User: The target is ferrous iron transport protein A from Bacillota. Where does this 74-residue minibinder sit on it?

Target: MPGTKPIDEPNGARRLTELIVGQAGTVASLAQDRPGTRKKLAALGLLPGTRVRLLQRFPSYLIQAGRTQIVLDAELAREIWVRSD

Starting binder: PPPLFAAFYRILLSKNPVEIIVLFNDGDLSDEEERDEIVKRARELLKEAKGGIRVRIVFFDDEDDGVITVDVTP

Computed backbone of the complex, before any changes:
Amino acid sequence: MPGTKPIDEPNGARRLTELIVGQAGTVASLAQDRPGTRKKLAALGLLPGTRVRLLQRFPSYLIQAGRTQIVLDAELAREIWVRSD
Amino acid sequence: PPPLFAAFYRILLSKNPVEIIVLFNDGDLSDEEERDEIVKRARELLKEAKGGIRVRIVFFDDEDDGVITVDVTP
């Protein structure tokens, strides 16, 4: 039997890719420690505490953050942790 | 690449977005001519939009964490 690894789901946060379309949440403070991801999130204005809503999964991830819509590839979307409502 | 601007097209049909930010995360997009073509295609789509939409394209290079940001207008 393969070893069971705990799901890395701190305090009810989920990866953006795990939300359903229409679901909203807040970017968690544990969004990423990887070097490139932090830069990407900063360039997109996706800071911890930012409210977002998932609008679309395909062909690309689309989220609403205030009056801005942000198009993300799947790799980056997987690295964004969101605490859902 | 998959429909490069299919997401743009859906967004341009959305009710009253003010700003759209698109991330391109592809190391082979470090070619200036390729970036210019992407920007040109985005501008063409904006000419078909109803207006009042801004597009910002963020090109990111995973290898050196380089970032290039382009604001696109019709």

Expert: Its first strand pairs with the target strand spanning Thr68 to Leu72. Its first helix meets target Gln56 and Leu62, while its second strand and adjoining loop face target Lys39 and Lys40. All structures and binding effects here are computed, not measured. Each variant is compared with the parent sequence, the best design so far.

User: Binder Ala7 grazes target Gln56 and Pro59, Phe60 rests against both lysines, and Asp62 salt-bridges target Lys40. Is A7R/F60V/D62S at least as good as the parent sequence?

Expert: No, it is predicted to fall short. Arg7 hydrogen-bonds to target Gln56 and the Ser60 backbone, but Val60 reaches only Lys40 and the salt bridge disappears. Those losses may outweigh the gains.

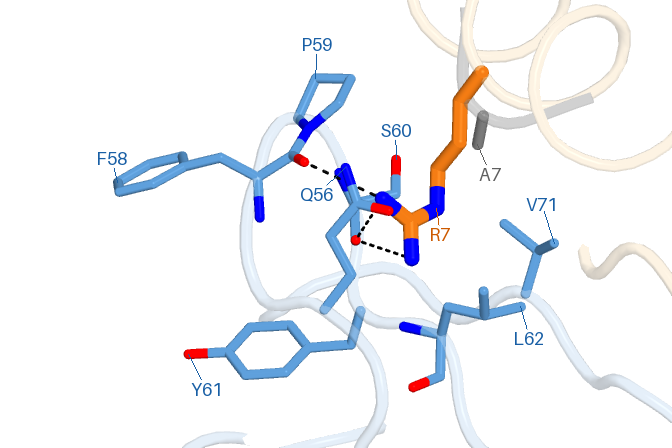
A7R near target Gln56, Pro59 and Ser60, with the old side chain gray, the new orange and target residues blue. Dashes in these pictures mark polar contacts in a single prediction; the text counts only contacts that most of the models share.

User: Binder Val18 contacts target Arg67, Glu19 hydrogen-bonds to target Thr68 and Gln69, and Leu23 meets target Leu44 and Leu76. Explain what V18I/E19L/L23I does.

Expert: It impairs predicted binding. Ile18 touches target Thr68, but the hydrogen bonds from positions 18 and 19 vanish and Ile23 disengages, suggesting loosened strand pairing.

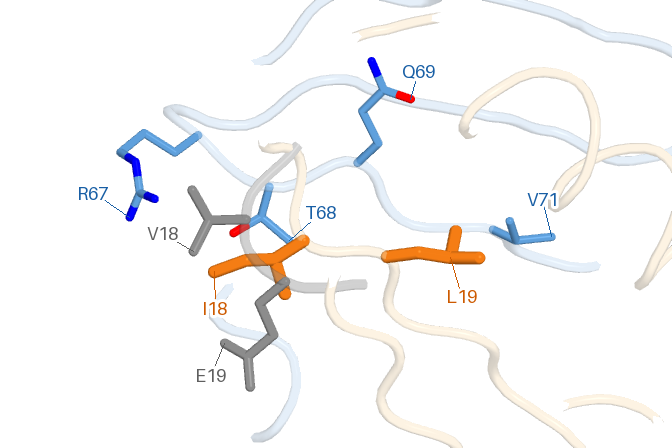
V18I/E19L near target Arg67, Thr68 and Gln69, with the old binder overlaid on the new pose.

User: Binder Ile11, Pro17 and Phe60 touch target Leu62, Gln69 and the lysines, respectively. Say we introduce I11V/P17V/F60I: gain, loss or no real change?

Expert: A predicted loss. The binder cannot be placed reliably, so contacts offer no explanation.

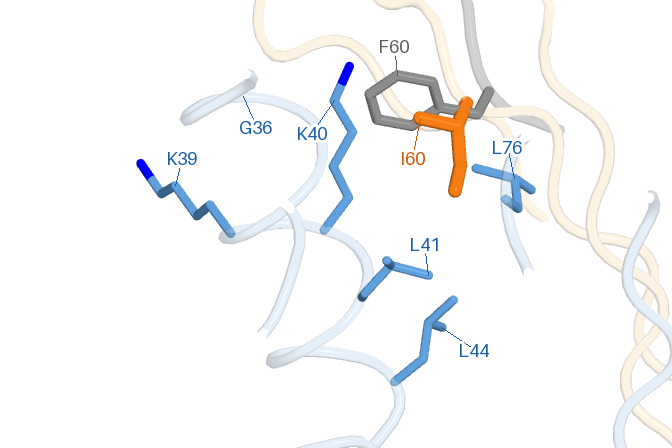
F60I near target Lys39, Lys40 and Leu44.

User: Binder Phe8 has no stable partner, while Val18 pairs with target Arg67's backbone. Does F8L/V18A hurt binding?

Expert: No, modelled binding is essentially unchanged. Neither new residue holds a contact, and binder Glu19 releases target Thr68. The contacts do not explain this tolerance.

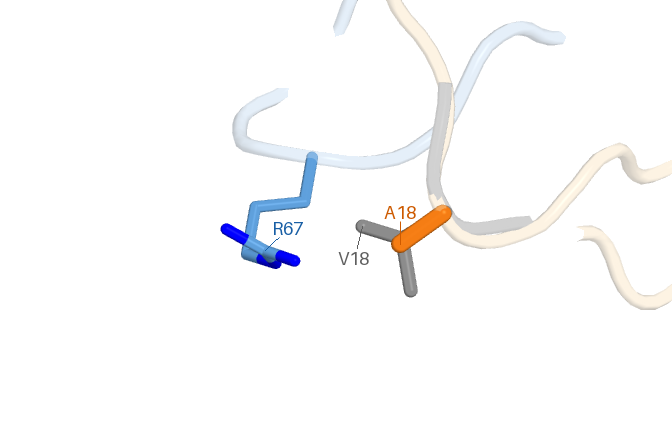
V18A beside target Arg67.

User: Binder Ile11 leans on target Leu62, Asp65 touches target Lys39, and Val70 has no lasting contact. Does I11R/D65V/V70I disrupt association?

Expert: Yes, predicted association is severely disrupted, with no dependable structure for the complex. A charge beside target Leu62 may be costly, but that substitution is not isolated.

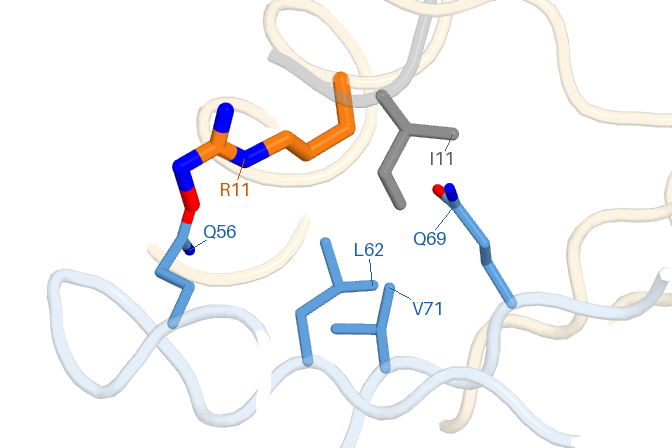
I11R near target Gln56, Leu62 and Val71.

User: Binder Arg10 hydrogen-bonds to target Gln56, Leu23 meets target Leu44 and Leu76, and Val58 brushes target Ala43. Does R10D/L23M/V58Q at least match the parent sequence?

Expert: No, it is predicted to fall far short. Its placement is too uncertain to blame any particular contact.

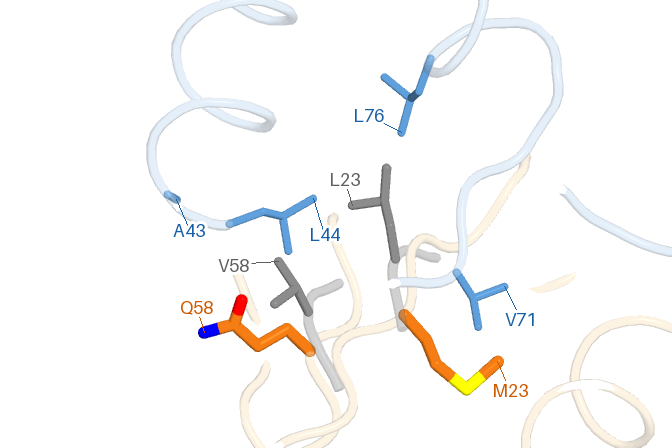
L23M/V58Q near target Ala43, Leu44 and Leu76.

User: Binder Ala6 skims target Pro59, Phe60 contacts the target lysines, and Asp62 pairs with Lys40. What does A6S/F60Y/D62P do?

Expert: It leaves computed binding about the same. Tyr60 hydrogen-bonds to target Asp73, and binder Asp61's backbone to target Lys40, perhaps offsetting the lost salt bridge.

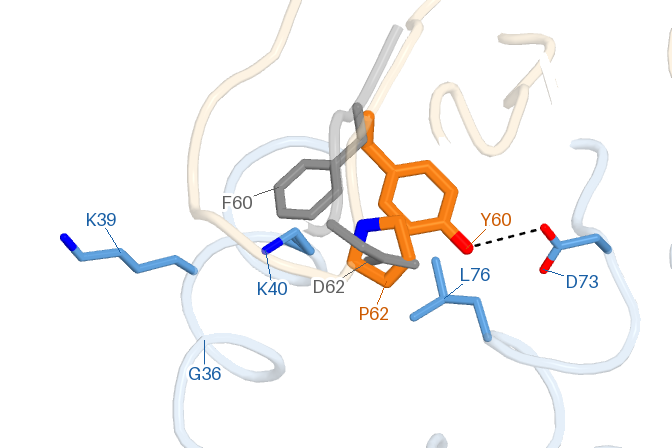
F60Y/D62P near target Lys40 and Asp73.

User: Binder Phe8 lacks a steady contact, and Leu23 lies against target Leu44 and Leu76. Is F8L/L23S a gain, a loss or neither?

Expert: A predicted gain, making this the parent sequence. Ser23 still touches target Leu44 and bonds to target Val71's backbone through both its own backbone and its hydroxyl. Binder Val58 and Phe60 now reach Leu44 too. The smaller side chain may allow a closer fit, although F8L could contribute.

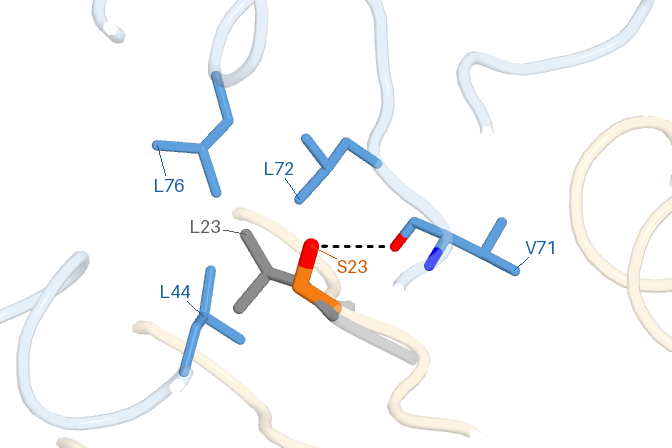
L23S near target Leu44, Val71 and Leu76.

User: Binder Pro3 grazes target Pro59, Arg10 bonds to target Gln56, and Asp65 now salt-bridges target Lys39. Does P3S/R10Q/D65S hurt?

Expert: No, predicted binding hardly changes. Ser3 settles against target Pro59 and binder Asn25 against target Leu76, possibly compensating for the lost Gln56 bond and lysine salt bridges.

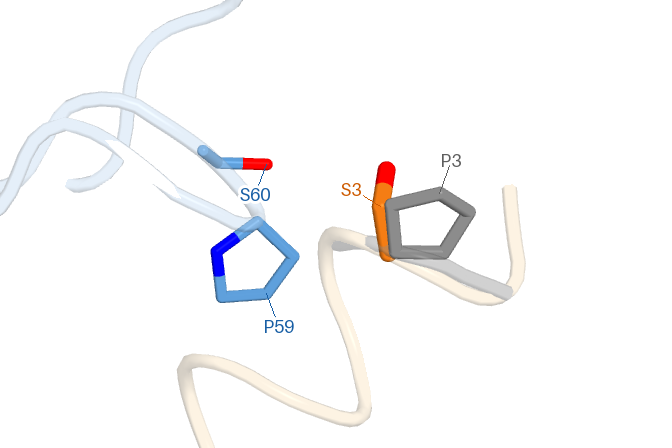
P3S beside target Pro59 and Ser60.

User: Binder Arg10 and Ser23 bond to target Gln56 and Val71, respectively, while Asp64 has no regular partner. Does R10K/S23N/D64N disrupt association?

Expert: Yes, modelled association weakens. Lys10 keeps the Gln56 bond and Asn23 the backbone pairing, but serine's hydroxyl bond is gone, as is binder Asn25's bond to target Lys40. Those losses plausibly matter.

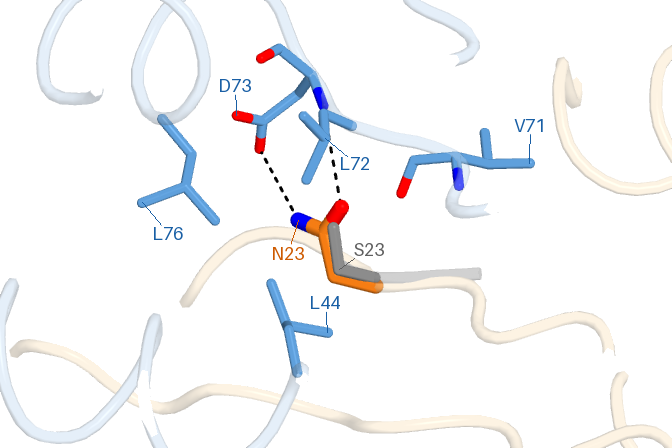
S23N near target Leu44 and Val71.

User: Binder Val18 now only brushes target Arg67, and Ile57 and Glu63 make no sustained contact. Is V18A/I57L/E63D at least as good as the parent sequence?

Expert: Yes, it is predicted to surpass it and takes its place. Ala18 nestles against target Arg67 and pairs with its backbone, though binder Asp62 loses its salt bridge. Longer strand pairing may help, but the earlier V18A variant brought no gain, so context or the accompanying substitutions probably matter.

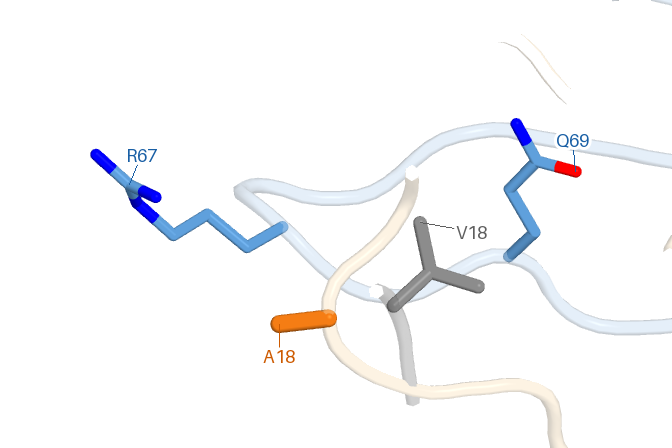
V18A near target Arg67 and Gln69.

User: Binder Ala18 pairs with target Arg67, and Glu19 bonds to target Arg67, Thr68 and Gln69. Explain the effect of A18E/E19Q.

Expert: Expected binding stays about level. Glu18 adds a salt bridge to Arg67, and Gln19 keeps glutamate's contacts. Preserved pairing seems to count for more than the added charge pair.

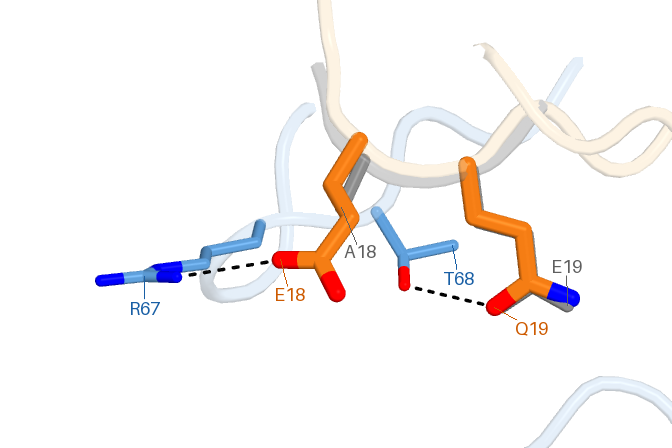
A18E/E19Q beside target Arg67 and Thr68.

User: Binder Glu19 holds those same partners, Ile20 skims target Gln69, and Asn25 contacts target Lys40 and Asp73. Suppose we make E19R/I20Y/N25L: gain, loss or little change?

Expert: A large predicted loss. Tyr20 touches target Thr68, but Arg19 sits near the likewise positive target Arg67, positions 18 and 19 lose their backbone pairing, and Leu25 disengages. Repulsion and lost hydrogen bonds probably combine.

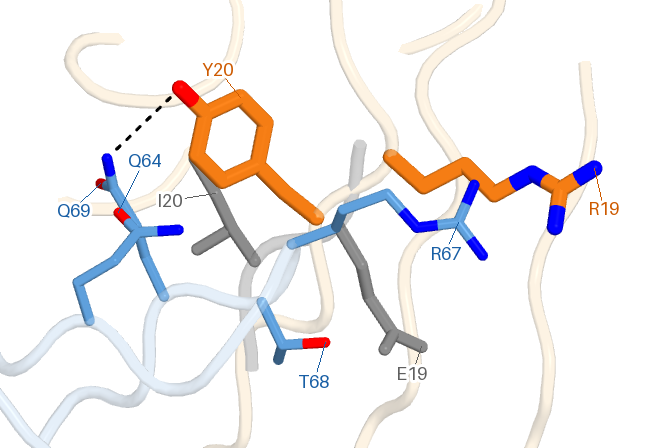
E19R/I20Y near target Arg67, Thr68 and Gln69.

User: Binder Ala7 and Glu32 currently lack stable contacts, while Asp65 salt-bridges target Lys39. Does A7D/E32D/D65V hurt binding?

Expert: No, it is predicted to help, and becomes the parent sequence. Asp7 rests on target Pro59 and, along with binder Arg10, hydrogen-bonds to target Gln56. Binder Ile20 also meets target Val71. Better anchoring of the helix may outweigh the lost salt bridge.

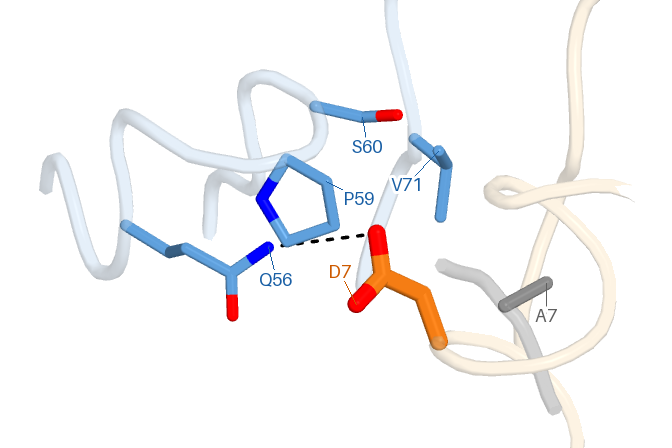
A7D near target Gln56 and Pro59.

User: Binder Leu4 touches target Val71, Phe5 has no steady partner, and Phe60 now spans target Lys40, Ala43, Leu44 and Leu76. Does L4A/F5K/F60I disrupt association?

Expert: Yes, severely in the prediction. Ala4 trades Val71 for a backbone hydrogen bond to target Ser60, and Ile60 retains only Lys40. Lost hydrophobic packing is a likely cause, and Lys5 might also unsettle the binder's fold.

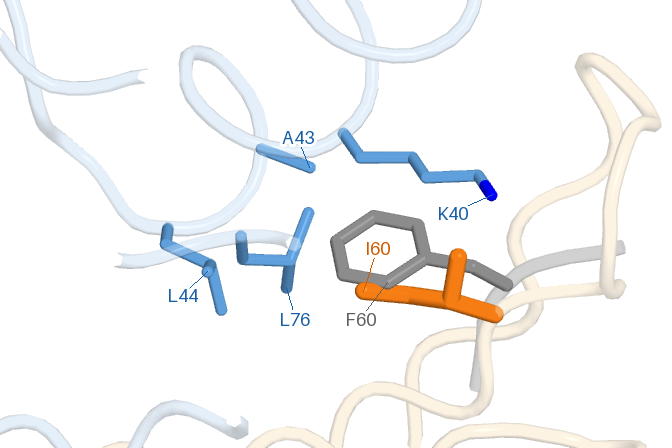
F60I near target Lys40, Ala43, Leu44 and Leu76.

User: Binder Phe60 covers that same patch, and Val67 grazes target Ala43. Does F60I/V67I measure up to the parent sequence?

Expert: No, its predicted binding falls short. Ile67 reaches target Lys39, Lys40 and Ala43, but Ile60 keeps only Lys40 and Leu76, and binder Ser23 leaves target Leu44. Isoleucine apparently fills this patch less well than a ring.

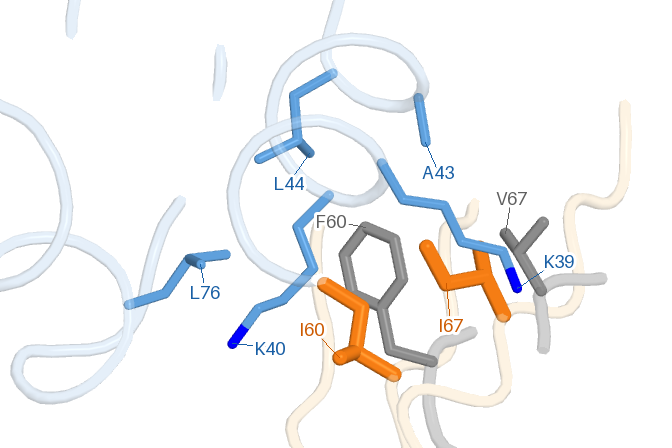
F60I/V67I near target Lys39, Lys40, Ala43 and Leu76.

User: Which design is best overall?

Expert: The one combining F8L/L23S, V18A/I57L/E63D and A7D/E32D/D65V. It is predicted to bind far better than the start, with a confidently modelled interface.

Final binder: PPPLFADLYRILLSKNPAEIIVSFNDGDLSDDEERDEIVKRARELLKEAKGGIRVRLVFFDDDDVGVITVDVTP

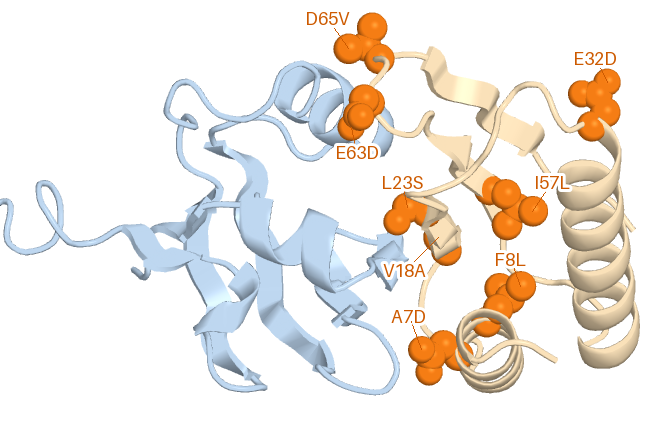
The final complex, with the target pale blue, the binder pale orange and side chains that differ from the start as orange spheres.

User: What does this target want from a binder?

Expert: The predictions favor backbone pairing from binder positions 18 to 23 along target Arg67 to Val71. Alanine or glutamate fits at 18, glutamate or glutamine at 19, hydrophobic residues at 20 to 22, and serine at 23.

On one flank they favor an aromatic ring at binder position 60, near target Lys40 and Leu44. On the other they favor binder Asp7 and Arg10 bonding to target Gln56, with hydrophobic Leu4 and Ile11 covering target Val71 and Leu62. Salt bridges to the target lysines appear dispensable.

They argue against positive charge beside target Arg67 or Leu62, valine or isoleucine at binder position 60, and extensive loss of strand pairing. Because every variant combines substitutions, each of these preferences remains an inference.